Mutating a nanobody against an anti-sigma factor antagonist

The target was an anti-sigma factor antagonist from Peptococcus: MASYCVKNYDGYVEVILEGDITLEQSFDFKEDIKKRIQELHIYNVMVDLEKVSFIDSSGLGMLISFYKEINEKQGQIVFFNVQEYVRKLLKLVNLDKIFSVLPDRPAALSALKETE

The starting nanobody, numbered sequentially along its chain, was: DVQLVESGGGLVQAGGSLGLSCAASGTIHSNGNRGWYRQAPGKQREMVATSLFGEFTYYADSAKGRFTISRDNAKNTVYLQMNSLKPEDTAVYYCNYITFPSPYSLLEYWGQGTQVTVSS

A model of the two together, with the target as the first chain:
């Protein structure tokens, strides 16, 4: 069962995804998460993928949509705790050249704080 | 089943332009990942341009500002317009189509390649 959580911190937002992110989850998650970030007006975002073991084309499209919106608002988005299978998918479609992918939460926090 | 056929390669002088096409036979998703890659003699295959899930395009640094990827979904065809060509652009150019319809299903299709030769 897939789920998401959005945590508001001082100056940044953490989005936690869990489960298999597929077509049916991606539309609802995309709309809800975008709405929550817009309501918070915080465009320094980190995405925790530790509990995501699979993501399909629609799920990757959702991540790209977040990337585009955050960049349009001149913010920053980073991804971290990416499991090996998902990392291979990112490399296969060249998203590893586009996304900022960090090994863990401390590295993700450092990356967000460095972009003052 | 899906088959990809590249066309449009050939010999062109430096500074010239060339348009490549990649037609797909069979049923494909209009928002699938389509890309152009190239392989020069003695080098590894490298990404040139990619159209990610119908939403986002990305170009290798060597292609930015000179190459444009585009799609015609009605013809199941992806294009690569190459301008201001340089001798170092000489390579076999390949297109691909990648999709992930389910958890254990990775579908990756490649064309046969088309030769582009840029003379000095």

All structures and effects on binding described here were computed, not measured.

The first mutant, F100Q+P103R, altered the binder's CDR3 loop, where F100 lay against target D56, S57, L60, L89 and V93, and P103 against target F54. The predicted outcome for binding was essentially no change, so the starting design remained the parent. Q100 met target F54 and hydrogen-bonded to Y85, while R103 formed a salt bridge with target D20. These polar gains may have offset the lost aromatic packing.

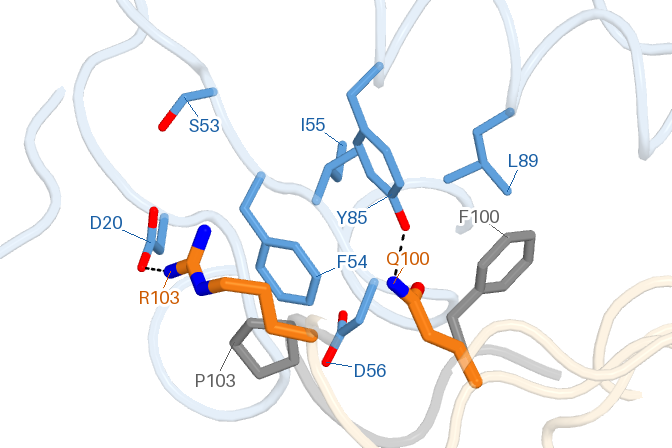
F100Q+P103R near target D20, F54 and Y85, with old side chains gray, new ones orange and target residues blue. Here and below, any dashes link polar atoms that lie close in one sampled model; some don't hold up in repeat predictions, and the text doesn't count them.

F53L+Y58F+F100M changed F100 and two CDR2 residues: F53, which touched target S57, L60, I64 and V93, and Y58, which touched target K97 and I98. It was predicted to be a far weaker binder than the parent. No reliable complex emerged, leaving no contacts to explain the loss.

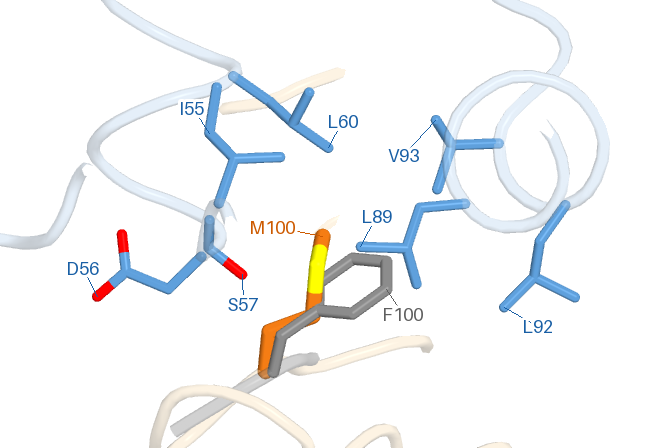
F100M, laid onto the parent's pose, near target S57, L60 and L89.

Y58V+F100M replaced the rings lying against target K97 and I98 and around target L60 and L89. The computed verdict was impairment. V58 retained only target I98, and M100 lost target L60 and V93, suggesting that the pair covered the hydrophobic surface less fully.

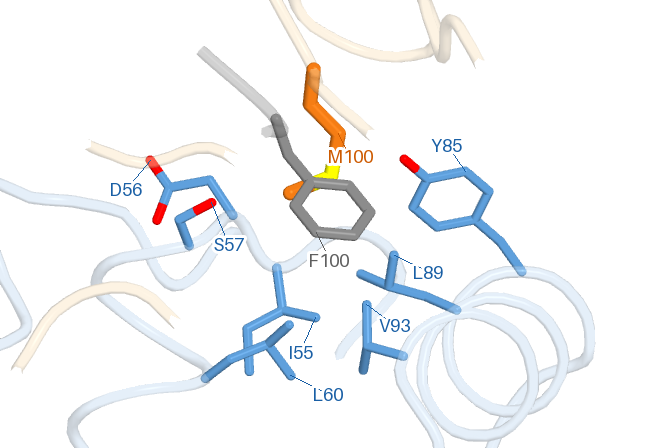
F100M among target D56, S57, L60, L89 and V93.

F53I+S102L exchanged the ring beside target L60 and I64 and enlarged a CDR3 serine that only grazed target F54. The modelled association deteriorated sharply. The binder could not be placed with confidence, so the cause remained unclear.

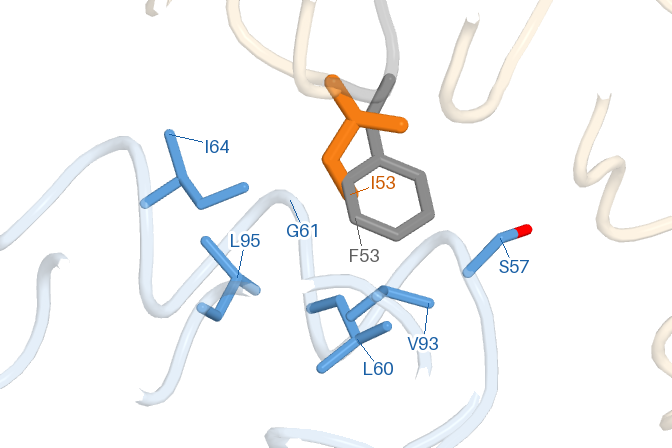
F53I beside target S57, L60, I64 and V93.

F53R+E55Q+I98M+E108Q put a charge at the same ring position. In the parent, E55 held target K68 through a salt bridge and a backbone hydrogen bond, binder I98 rested on target L92 and V93, and E108 brushed target L92. Predicted affinity stood far below the parent's, with no dependable pose. Placing arginine by a nonpolar patch while removing a salt bridge was plausibly costly.

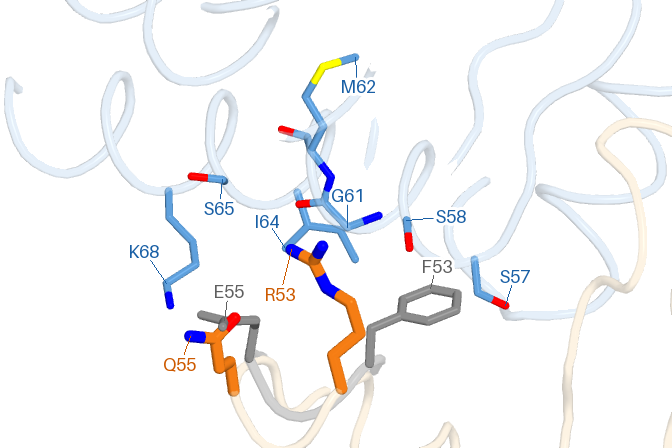
F53R+E55Q, laid onto the parent's pose, near target G61, I64 and K68.

F53I+L106M paired isoleucine at position 53 with a change to the CDR3 leucine resting on target L92. The prediction was about level with the parent. I53 contacted target I64 and L95, M106 kept target L92, and binder G54 gained a backbone hydrogen bond to target K68. Since F53I was tolerated here, S102L became the likelier cause of the earlier loss.

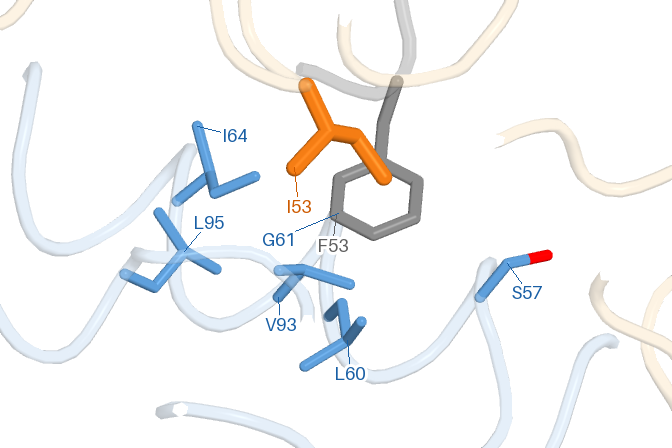
F53I near target L60, I64 and L95.

L52M+F56W+Y58W changed CDR2, where L52 touched target I64, V93 and L95, F56 touched target I64, Y67, K68 and I98, and Y58 touched target K97 and I98. The expected outcome for binding was a decline. The pose was uncertain, though two tryptophans may have been too bulky for these helical surfaces.

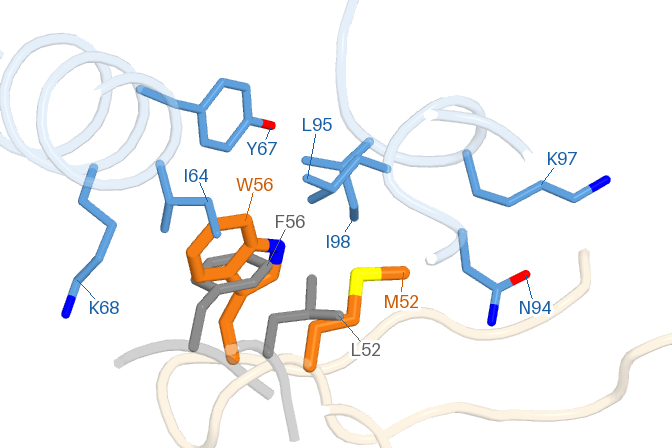
F56W+L52M near target I64, Y67, K68 and L95.

T50K+L106I altered a CDR2 threonine that skimmed target N94 and the leucine on target L92. The mutant was modelled as a much weaker binder, without a convincing pose. A long, charged lysine may have found too little room at position 50.

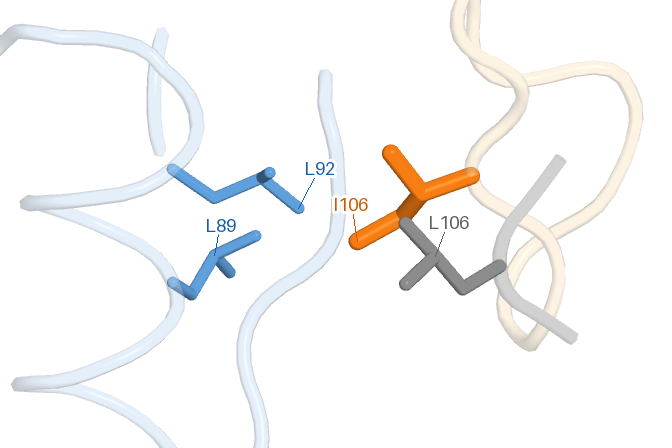
L106I beside target L89 and L92.

T50A+F53L+S102Y changed the ring by target L60 and the small residues bordering target N94 and F54. The computed verdict was severe impairment. There were no trustworthy contacts to interpret, but a large side chain at binder position 102 had again accompanied a large loss.

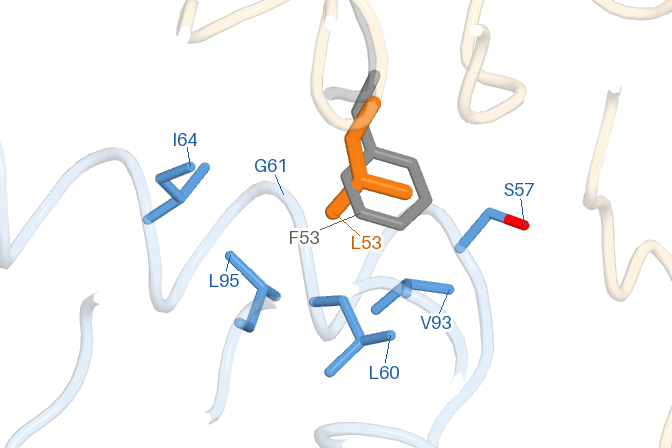
F53L near target S57, L60 and I64.

P103R+S105H replaced the proline on target F54 and a CDR3 serine with no persistent target contact. The predicted association improved, and this mutant became the parent. R103 kept target F54, formed a salt bridge with D20 and hydrogen-bonded to S53, while binder F53 lost target V93. H105 found no steady partner, so arginine probably supplied the gain by reaching the target's acidic loop residue, this time with binder F100 intact. Neither mutation was tested alone.

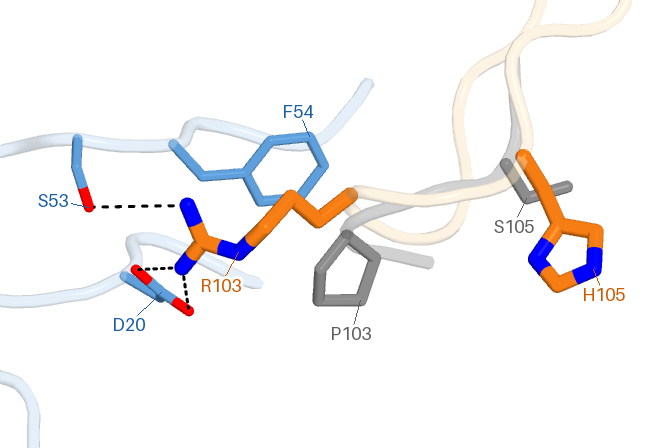
P103R+S105H with target D20, S53 and F54.

F53L+E55R was made in this new parent, where F53 touched target S57, L60 and G61, and E55 made a backbone hydrogen bond to target K68. Computed affinity stood below the parent's. L53 kept target S57 and L60, but R55 only grazed target G61 and lacked the bond to K68. Binder T50 and Y58 gained hydrogen bonds, apparently too little to repay that loss and the reduced packing on target K97 and I98.

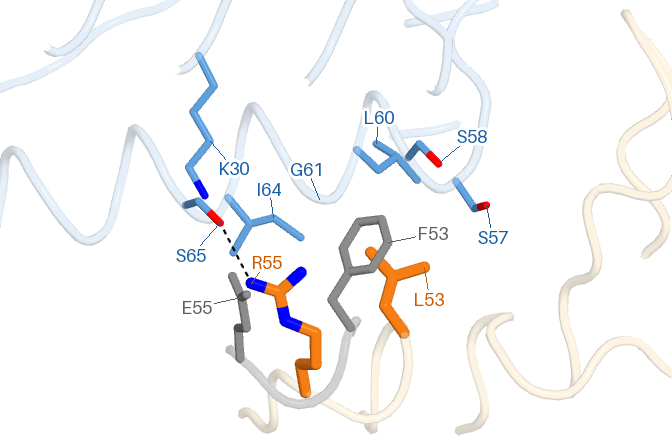
F53L+E55R near target S57, L60, G61 and S65.

E55K+F100V+S102E+R103N altered the partner of target K68, the ring on target L60 and L89, the serine near target F54 and the arginine paired with target D20. The prediction was a steep regression from the parent. No credible complex was obtained, but losing both the salt bridge and the ring could have loosened CDR3.

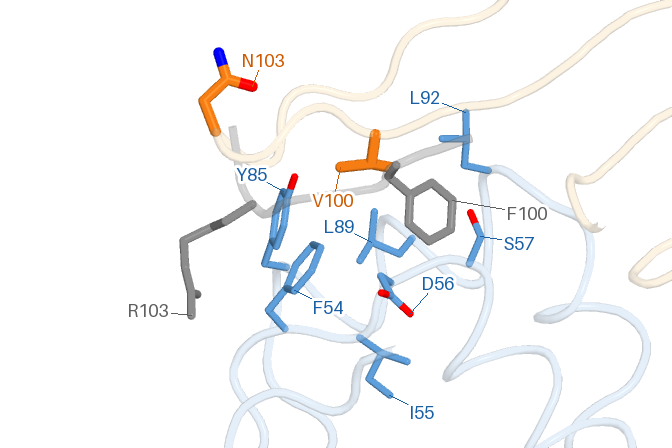
F100V+R103N, laid onto the parent's pose, near target F54, S57 and L89.

T50A+L52D+S102F+R103Y also replaced that arginine and serine, along with T50, now just reaching target V93, and L52, resting on target I64 and L95. The predicted outcome was a large decline, with the pose unresolved. Burying aspartate against hydrophobic residues and giving up the salt bridge were both likely penalties.

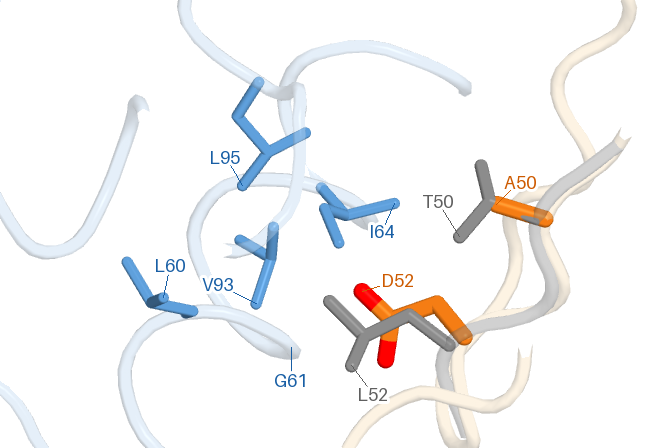
L52D+T50A, laid onto the parent's pose, near target I64, V93 and L95.

L52V+E55R+L106I changed the leucine on target I64 and L95, the glutamate bonded to target K68 and the leucine on target L92. It was predicted to be a weaker binder than the parent. V52 lost target L95 and binder F100 lost target D56, while I106 kept target L92 and R55 made backbone hydrogen bonds with target G61 and K68. These mixed changes did not clearly explain the decline.

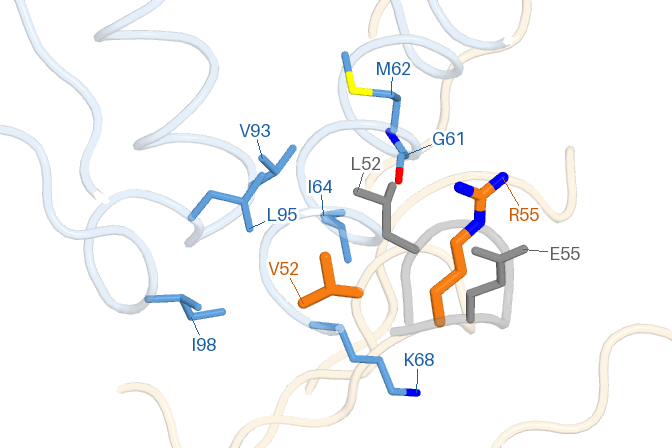
L52V+E55R near target G61, I64, K68 and L95.

F56Y+Y58F+R103V+E108A altered the two rings flanking target I98, the arginine paired with target D20 and the glutamate at the edge of target L92. The modelled verdict was heavy impairment, without a reliable pose. Loss of the salt bridge was again a plausible contributor, although the other mutations could not be excluded.

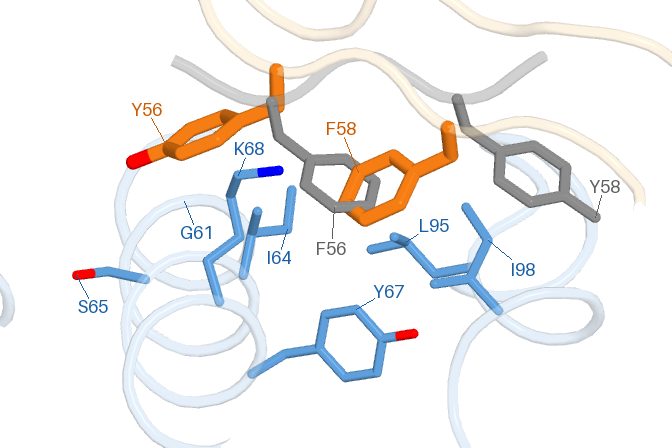
F56Y+Y58F near target I64, Y67, K68 and I98.

N33A+F53L+E55R+L106I revisited the CDR2 pair facing target L60 and K68, adding mutations at N33, a CDR1 residue on target V93, and at L106, on target L92. The predicted association improved, and all four mutations passed into the parent. A33 kept target V93, and I106 spread across target Y85, K88, L89 and L92. L53 touched only target S57, R55 made glancing contacts, and binder T50 and Y58 hydrogen-bonded to target N94 and the V93 backbone, respectively.

Because F53L+E55R alone had lowered predicted binding, the rescue pointed to N33A, L106I or both. Alanine may have suited the nonpolar target V93 better than asparagine. I106 had reached only target L92 in L52V+E55R+L106I, so its wider packing seemed to depend on its companions.

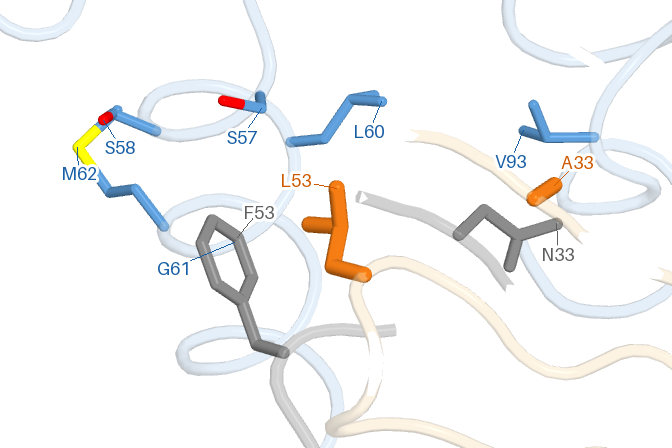
F53L+N33A near target S57, L60 and V93.

H29S+L52V+Y58L changed H29 in CDR1, which had no lasting target contact, L52, which lay on target I64, V93 and L95, and Y58, which bonded to the target V93 backbone and touched N94, L95 and I98. Predicted affinity stood above the parent's, and the mutations were kept. V52 touched only target I64, L58 only target N94, and S29 had no steady partner. However, binder N31, L53 and F56 gained contacts with target S57, L60 and Y67, respectively. The smaller side chains may together have let neighbouring residues settle closer.

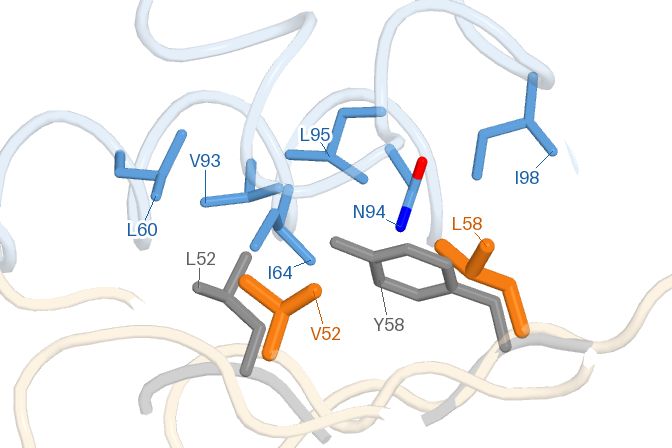
L52V+Y58L near target I64, V93, N94 and L95.

This mutant was the best overall, with a confidently modelled interface and far better predicted binding than the start. It carried H29S+N33A+L52V+F53L+E55R+Y58L+P103R+S105H+L106I.

Its sequence was: DVQLVESGGGLVQAGGSLGLSCAASGTISSNGARGWYRQAPGKQREMVATSVLGRFTLYADSAKGRFTISRDNAKNTVYLQMNSLKPEDTAVYYCNYITFPSRYHILEYWGQGTQVTVSS

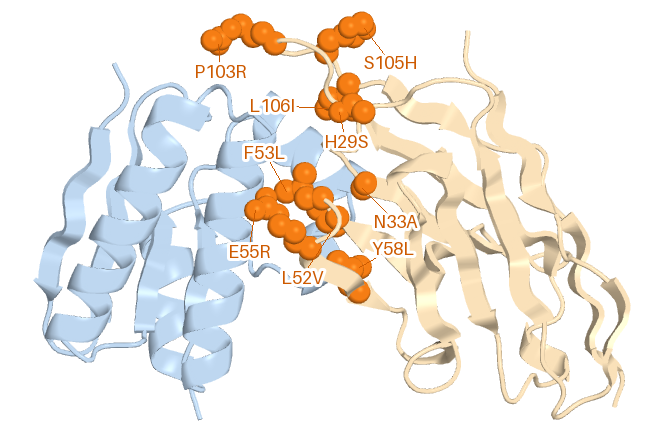
The final complex, with the target pale blue, the binder pale orange and side chains differing from the start as orange spheres.

The predictions favored hydrophobic cover over the target's helices, with polar anchors on its loops. In CDR3, this meant arginine at 103 for target D20 and F54, phenylalanine at 100 for target S57 and L89, tyrosine at 104 for target S53, F54 and Y85, and isoleucines at 98 and 106 around target L92. In CDR2, it meant an aromatic F56 against target I64, Y67 and K68, with modest aliphatic residues at 52, 53 and 58. A small A33 faced target V93, while binder Y37 and T50 hydrogen-bonded to target N94 and binder M47 packed beside it.

The predictions disfavored mutants that removed R103, replaced T50 or S102, put a charge at 52 or 53, or placed tryptophans at 56 and 58, and no mutant lacking F100 improved. All these changes came in combinations, so their individual costs remained uncertain. Context also mattered for the mutations that were kept, since L52V, F53L, E55R and L106I each appeared in both weaker and stronger predicted binders.